Minibinder design against an insect Suppressor of forked domain-containing protein

The starting design is a helical minibinder of 94 residues that lays its first and second helices against a helical stretch of the target, a Suppressor of forked domain-containing protein from Hexapoda. All structures here are computed, and every effect on binding is a prediction drawn from them, not a measurement.

Target sequence: MTEERLHIDWGNDKLYRTQKLVEKNPYDLESWSLLLREAQTKHISEVRALYEHLIGIFPNASRYWRIYIEHEVNMLADEIQKL

Starting binder: QKFGELSESQFALLYAILMFARKKTKDPEIKKEIVNFVKKPLNNGEAFEEEMEEFLKDISKESFLEFLEEKAKKSKNPKLKKAFEEAIRKIRAQ

Predicted structure:
Amino acid sequence: MTEERLHIDWGNDKLYRTQKLVEKNPYDLESWSLLLREAQTKHISEVRALYEHLIGIFPNASRYWRIYIEHEVNMLADEIQKL
Amino acid sequence: QKFGELSESQFALLYAILMFARKKTKDPEIKKEIVNFVKKPLNNGEAFEEEMEEFLKDISKESFLEFLEEKAKKSKNPKLKKAFEEAIRKIRAQ
Repeated sequence: MTEERLHIDWGNDKLYRTQKLVEKNPYDLESWSLLLREAQTKHISEVRALYEHLIGIFPNASRYWRIYIEHEVNMLADEIQKL
Repeated sequence: QKFGELSESQFALLYAILMFARKKTKDPEIKKEIVNFVKKPLNNGEAFEEEMEEFLKDISKESFLEFLEEKAKKSKNPKLKKAFEEAIRKIRAQ
């Protein structure tokens, strides 16, 4: 996976600019915070690549793993209930 | 909070379980078991290991290991690949 493949429809110019900021400086934690808050409102399939990119940069950050894993769990639970 | 402090390999293992549920298993009862496992309030790494050991008795350990090996092989991120490989070693040591 490469960094330039993070194609997310944010629907908001500010968030596109925020994504550019973390692409230029992966350690801009406040920009990551803003991006991740919005990512949690989207379907996991739209943002999975973003989460995987993030944990690739910060594999020891339990906070980021928790955000990602909880999003995956919630989607899986919803899929099961629909059946 | 649902997840206490977990190691890199423990988070990788938890992630792999979720992917296994989504992509490899067709059995809705196994998927339900996986959801129940990941929703437990795992407070520390020791509690995680105890619950994981019990969980693996309920699913096909061999099928899960095959899946993990596939993910480790296909992973292009070196740090994530290492986490998968470490998770594989831990499960085989059980």

On binder helix 1, Phe11, Tyr15 and Leu18 cover a largely hydrophobic strip formed by target Trp65, Tyr68, Ile69 and Val73. Helix 2 continues along target Val73, Leu76, Ala77 and Ile80, while helix 5 reaches target Pro59 and Trp65. Each design is compared with the parent, the best design up to that point. Residues belong to the binder unless marked as the target's.

The first design is Phe3Ile + Glu8Arg + Ala21Val. Loop residue Phe3 rests on target Ile69 and Glu70 and makes a backbone hydrogen bond to target Arg66; Glu8 meets target Pro59, and Ala21 grazes target Leu76. Predicted affinity is much lower. No reliable pose emerges, so the loss cannot be traced to one mutation.

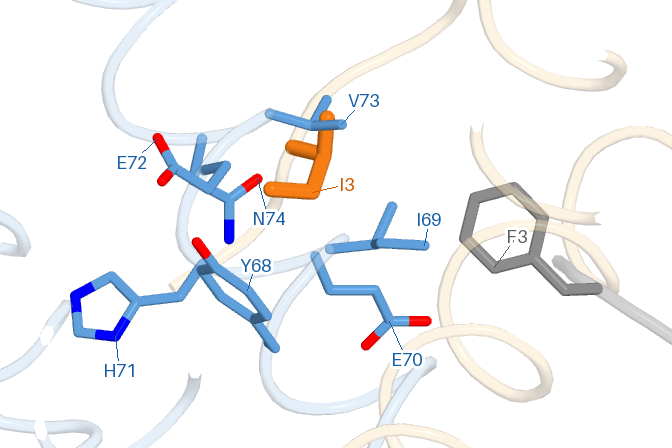
Phe3Ile overlaid on the parent's pose near target Ile69 and Glu70, with the old side chain gray, the new one orange and target residues blue. In every panel, a dashed line is a polar contact in that particular model; the description keeps to bonds found in a majority of the models.

Arg22Tyr replaces a helix 1 arginine that lies near the like charge of target Arg48. The design is inferior by the score, and its placement is uncertain. Removing a repulsion might seem useful, but the arginine may be valuable for the acidic target residues Glu72 and Glu79 nearby.

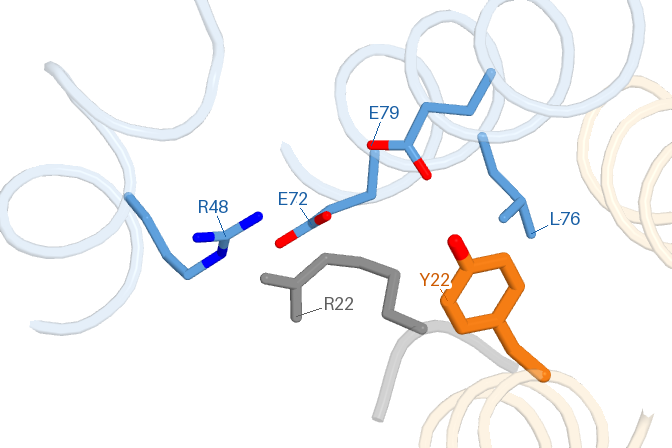
Arg22Tyr overlaid on the parent's pose, with target Arg48, Glu72, Leu76 and Glu79.

In Glu8Asp + Gln10Glu + Phe67Ala, only Glu8 has a steady target contact, with Pro59. The combination is expected to hurt and yields no dependable pose. Losing a large hydrophobic side chain from helix 4 could loosen the binder's own fold, though that is untested alone.

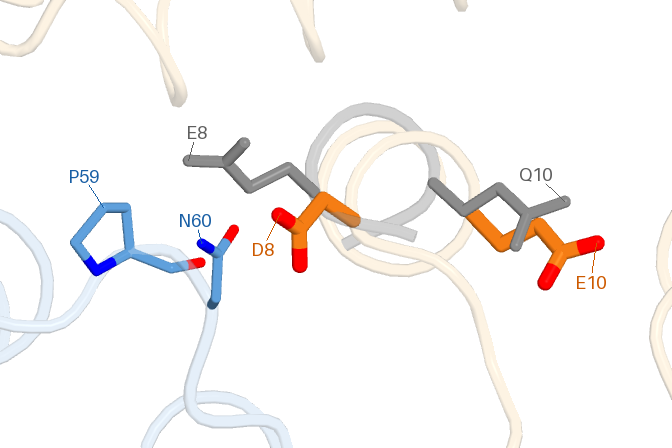
Glu8Asp and Gln10Glu, shown with target Pro59 and Asn60.

Phe3Lys + Phe11Glu + Lys31Phe changes the loop residue on target Ile69 and Glu70, the ring on target Ser62, Trp65 and Ile69, and the lysine on target Ile80. This design is predicted to bind far more weakly, with no settled pose. Putting charges against a hydrophobic surface is a plausible cause.

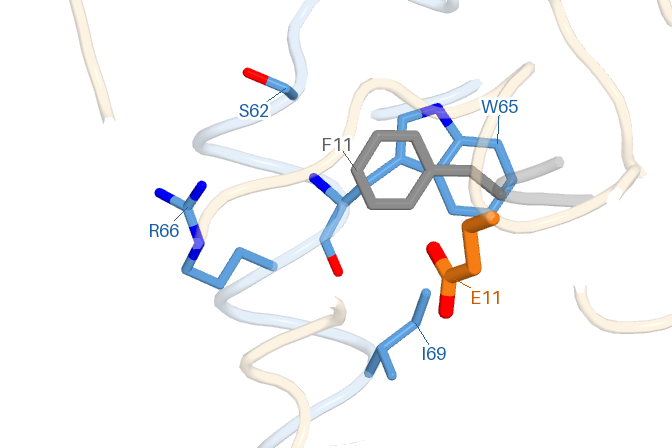
Phe11Glu overlaid on the parent's pose, with target Ser62, Trp65, Arg66 and Ile69.

Phe11Asn + Leu18Ile + Asn77Pro changes that same ring, the leucine on target Ile69 and Val73, and a loop residue that skims target Gly56. The result is far superior by the score and becomes the parent. The pose shifts: Asn11 lies on target Trp65, Ile18 on target Ile69 and Glu72, and Pro77 on target Gly56. Pro28 now reaches target Leu83, and Val35 trades target Ile80 for Val73. A smaller residue at 11 may let the helices settle differently, and proline may stiffen the loop, but the credit is shared.

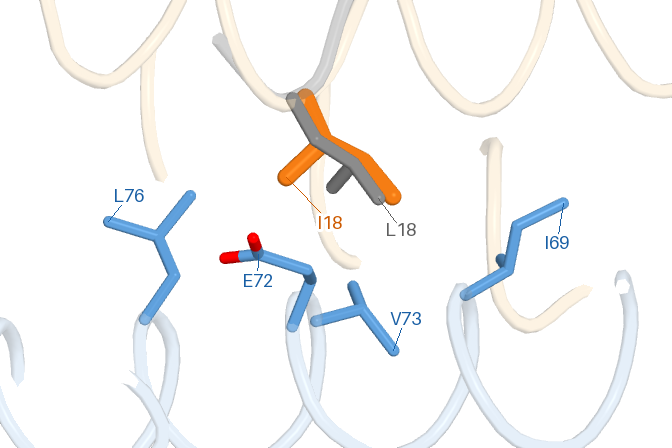
Leu18Ile with target Ile69, Glu72, Val73 and Leu76.

Glu8Lys reverses the charge of a residue now touching target Pro59 and Asn60. Predicted affinity is higher, and the mutation is carried forward. Lys8 keeps only the contact with target Pro59, so contacts do not explain the gain. A positive charge may suit this acid-rich target better.

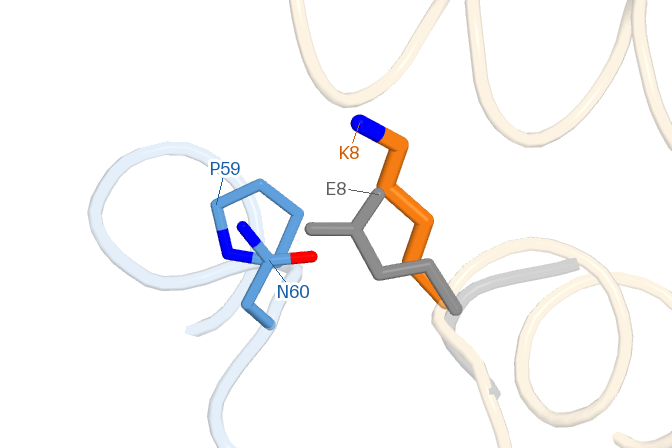
Glu8Lys beside target Pro59 and Asn60.

Lys8Tyr puts a ring in place of the lysine on target Pro59. It is expected to hurt, even though Tyr8 touches both target Pro59 and Trp65, and Ala12 also reaches that tryptophan. The added packing apparently fails to make up for the lysine's charge or flexibility.

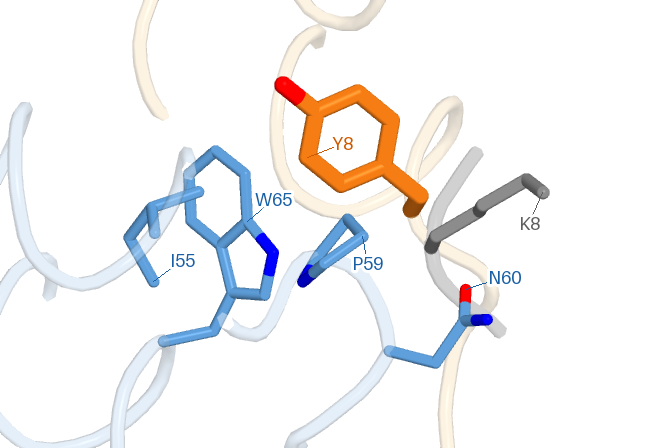
Lys8Tyr with target Ile55, Pro59, Asn60 and Trp65.

Asn11Gly + Tyr15Phe + Lys32Tyr alters the asparagine on target Trp65, a tyrosine that hydrogen-bonds to target Glu52 while lying on Trp65 and Tyr68, and a lysine at the edge of target Ile80. The design is far inferior by the score and has no trustworthy pose. Glycine may weaken helix 1, and phenylalanine cannot make the hydrogen bond, but neither effect is isolated.

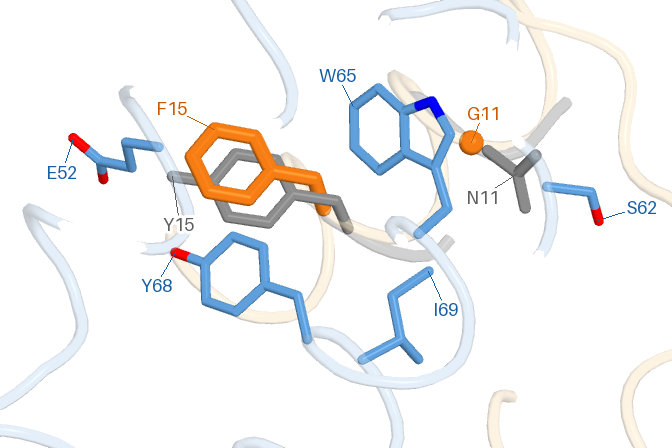
Tyr15Phe and Asn11Gly with target Glu52, Ser62, Trp65, Tyr68 and Ile69.

Phe3Ser + Lys79Arg + Leu80Met changes residues resting on target Arg66, Pro59 and Trp65, respectively. Predicted affinity is much lower. Arg79 and Met80 keep their predecessors' partners, while Ser3 loses steady contact. The missing phenylalanine is a reasonable suspect, though methionine may also fit less well.

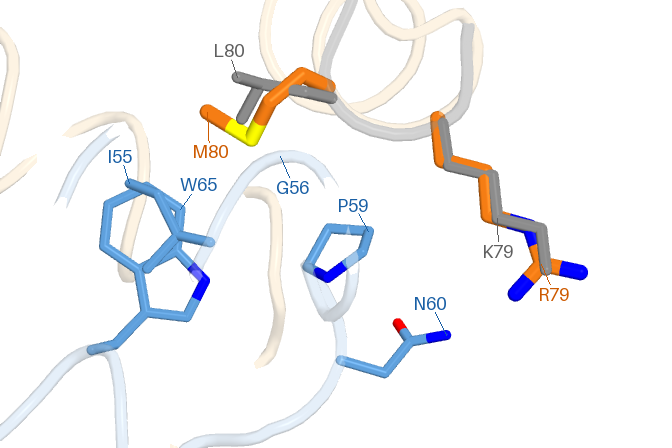
Leu80Met and Lys79Arg with target Ile55, Gly56, Pro59, Asn60 and Trp65.

Tyr15Leu + Met19Ile + Ala21Gln replaces the tyrosine bonded to target Glu52, the methionine on target Arg48 and the alanine near target Leu76. Together they are expected to hurt greatly. Leu15 lies on target Tyr68 and Ile69, Ile19 moves to target Glu72, and Gln21 finds no steady partner. Despite some new packing elsewhere, Arg22 loses a hydrogen bond it makes in the parent to the backbone of target Glu72, suggesting that this end of helix 1 is disturbed.

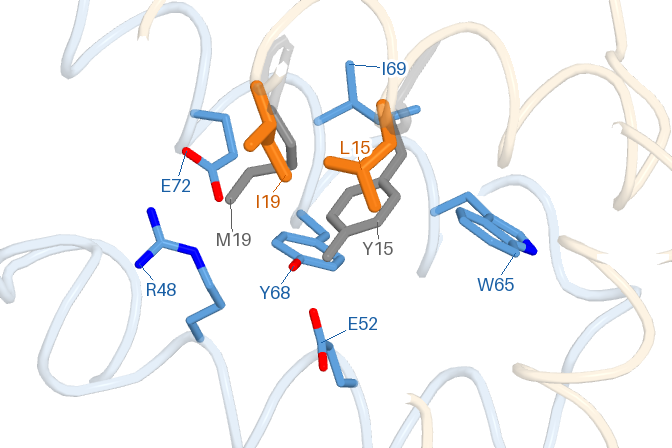
Tyr15Leu and Met19Ile with target Arg48, Glu52, Trp65, Tyr68, Ile69 and Glu72.

Gly4Phe + Leu14Phe + Tyr15Arg involves a glycine brushing target Ser62, the leucine on target Ile69 and the tyrosine on target Trp65 and Tyr68. The design is predicted to bind much more weakly, and its pose is unresolved. Extra bulk and a charge in the hydrophobic center may be hard to accommodate.

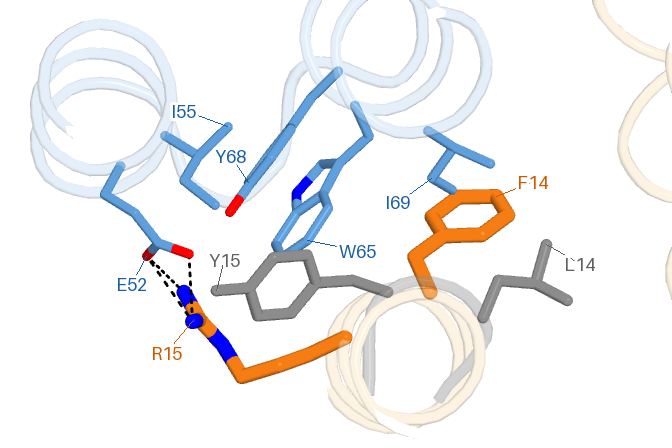
Tyr15Arg and Leu14Phe with target Glu52, Ile55, Trp65, Tyr68 and Ile69.

Ala21His enlarges the alanine that grazes target Leu76. By the score it is far inferior. His21 has no steady target contact, while Met19, Lys31 and Leu42 pick up new ones. Since valine and glutamine here also appear in losing designs, the position probably has little room.

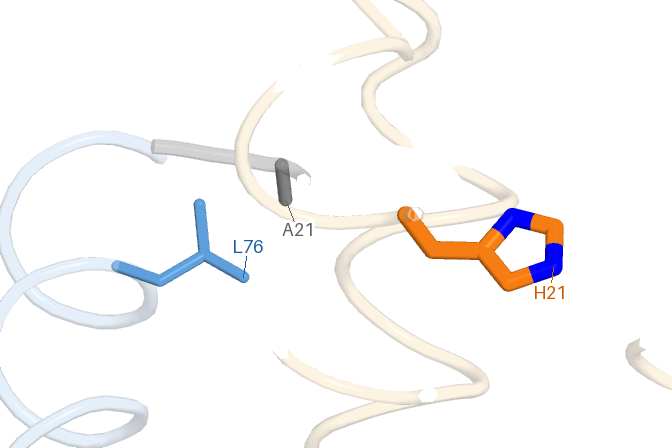
Ala21His beside target Leu76.

Gly4Ile adds a branched side chain to the loop near target Ser62. Predicted affinity is about the same, and the parent stays. Ile4 makes no lasting contact, and new ones from Lys8 to target Asn60 and Asn11 to target Ser62 bring no clear benefit.

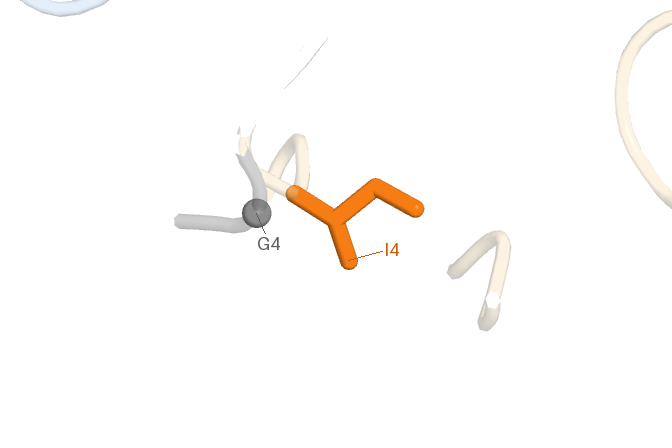
Gly4Ile, with no target residue close enough to be drawn.

Gly4His + Lys8Val + Ile18Asn changes that glycine, the lysine on target Pro59 and the isoleucine on target Ile69 and Glu72. It is expected to hurt badly, and no convincing pose is found. A polar amide at 18 probably suits the hydrophobic strip poorly, and the favorable lysine is gone too.

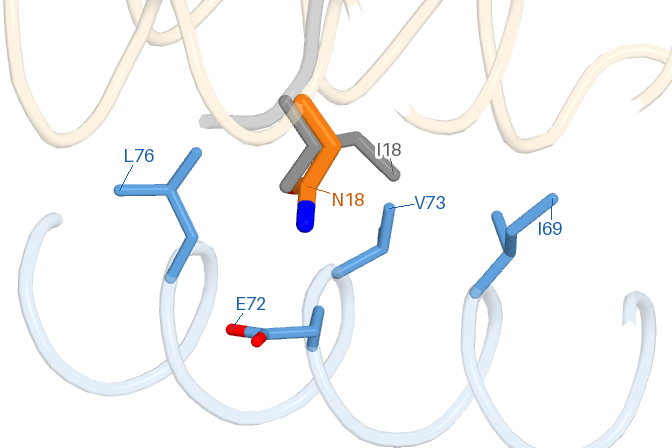
Ile18Asn with target Ile69, Glu72, Val73 and Leu76.

On helix 2, Lys31Leu + Val38Ile + Lys39Ala changes one residue on target Ile80 and two on target Val73. Predicted affinity is much lower. Leu31 covers target Leu76 and Ile80 and Ile38 stays on target Val73, but Ala39 loses contact. Leu14 leaves target Ile69, Val35 leaves target Ala77, and Arg22 loses its hydrogen bond. Local gains seem to come at the expense of the overall fit, and two positive charges are removed as well.

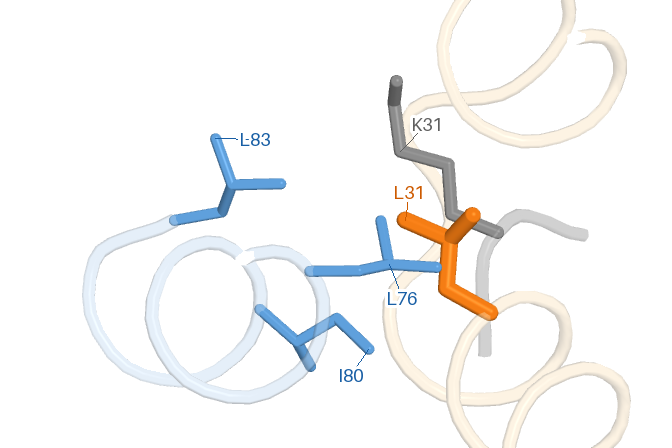
Lys31Leu with target Leu76, Ile80 and Leu83.

Val38Ser makes the valine on target Val73 small and polar. The design is predicted to bind far more weakly. Ser38 hardly reaches target Val73 and Lys39 loses it, although Ile18 gains it. This single mutation suggests that hydrophobic cover from position 38 matters.

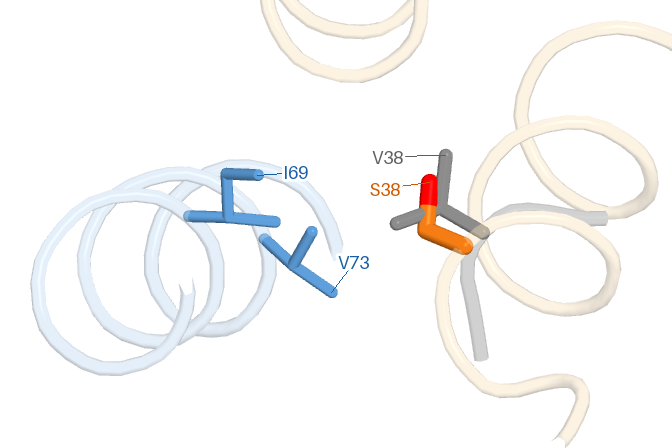
Val38Ser with target Ile69 and Val73.

Pro41Val changes a loop residue with no steady target contact. The score is essentially unchanged, so it is not kept. Val41 also stays clear of the target. Leu42 gains contacts with target Arg66 and Ile69, and Asn11 with target Ser62, while Lys8 leaves target Pro59; these shifts may offset one another.

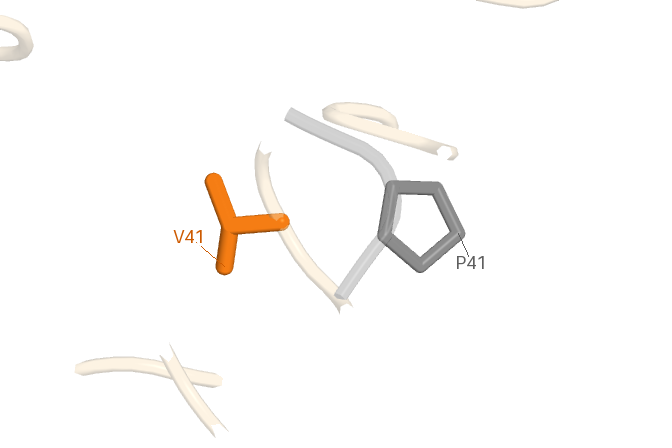
Pro41Val, with no target residue within drawing range.

Tyr15Leu + Lys39Arg + Lys79Arg replaces the tyrosine bonded to target Glu52 and the lysines on target Val73 and Pro59. Predicted affinity is higher, and this becomes the parent. Leu15 sits on target Tyr68 and Glu72, Arg39 hydrogen-bonds to target Asn74, and Arg79 adds a hydrogen bond to the backbone of target Ile57. Lys71 forms a salt bridge with target Glu52, perhaps compensating for the lost hydroxyl. Leu15 and Arg79 each appear in an earlier losing design, so those losses may have come from their companion mutations.

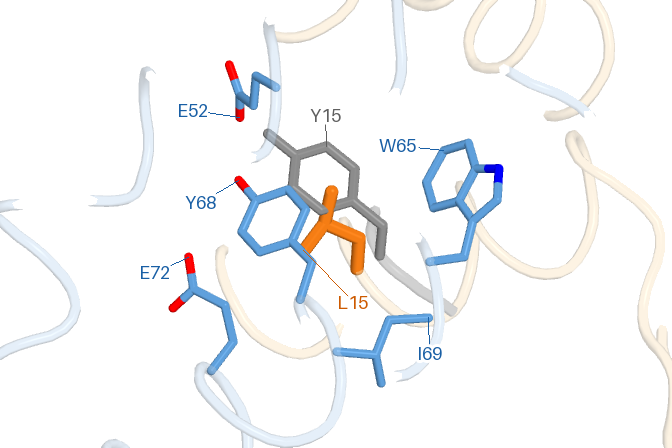
Tyr15Leu with target Glu52, Trp65, Tyr68, Ile69 and Glu72.

Arg22Trp + Arg79His + Leu80His removes the arginine that now forms salt bridges with target Glu72 and Glu79, the arginine bonded to target Ile57, and the leucine on target Glu52 and Trp65. The design is far inferior by the score, with no reliable pose. Tryptophan, like tyrosine earlier, cannot form those salt bridges, though the histidines may also contribute.

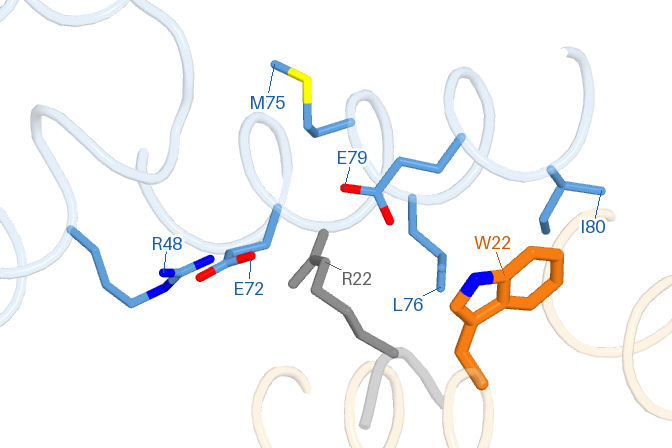
Arg22Trp overlaid on the parent's pose, with target Arg48, Glu72, Met75, Leu76, Glu79 and Ile80.

The best design overall carries Glu8Lys + Phe11Asn + Tyr15Leu + Leu18Ile + Lys39Arg + Asn77Pro + Lys79Arg. It is predicted to bind far more tightly than the start, with a confidently modeled interface.

Final binder: QKFGELSKSQNALLLAIIMFARKKTKDPEIKKEIVNFVRKPLNNGEAFEEEMEEFLKDISKESFLEFLEEKAKKSKPPRLKKAFEEAIRKIRAQ

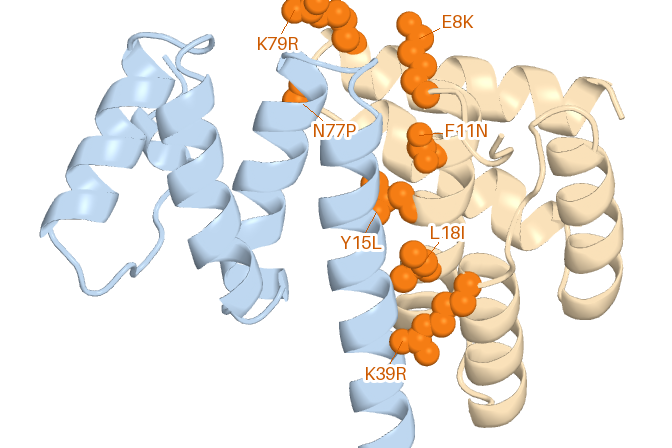
The final complex, with the target pale blue, the binder pale orange and side chains that differ from the start as orange spheres.

The predictions favor moderately sized aliphatic side chains along the target's hydrophobic strip: Leu14 on target Ile69, Leu15 on target Tyr68, and Ile18, Val35 and Val38 around target Val73 and Leu76. Target Trp65 is covered by Asn11, Ala12, Leu80 and Ala83, without an aromatic partner. Around this center they favor long, positively charged side chains: Lys8 at target Pro59, Arg22 at target Glu72 and Glu79, Lys71 at target Glu52, and Arg39 and Arg79 as hydrogen-bond donors to target Asn74 and the Ile57 backbone. Only the lysine at 8 is shown to be an improvement on its own.

The predictions argue against enlarging Ala21, making position 38 small and polar, and putting aromatics at 8 or 22. With less certainty, they also discourage replacing Phe3 or making position 18 polar. Added contacts alone are a poor guide, since several designs gain them without any rise in predicted affinity.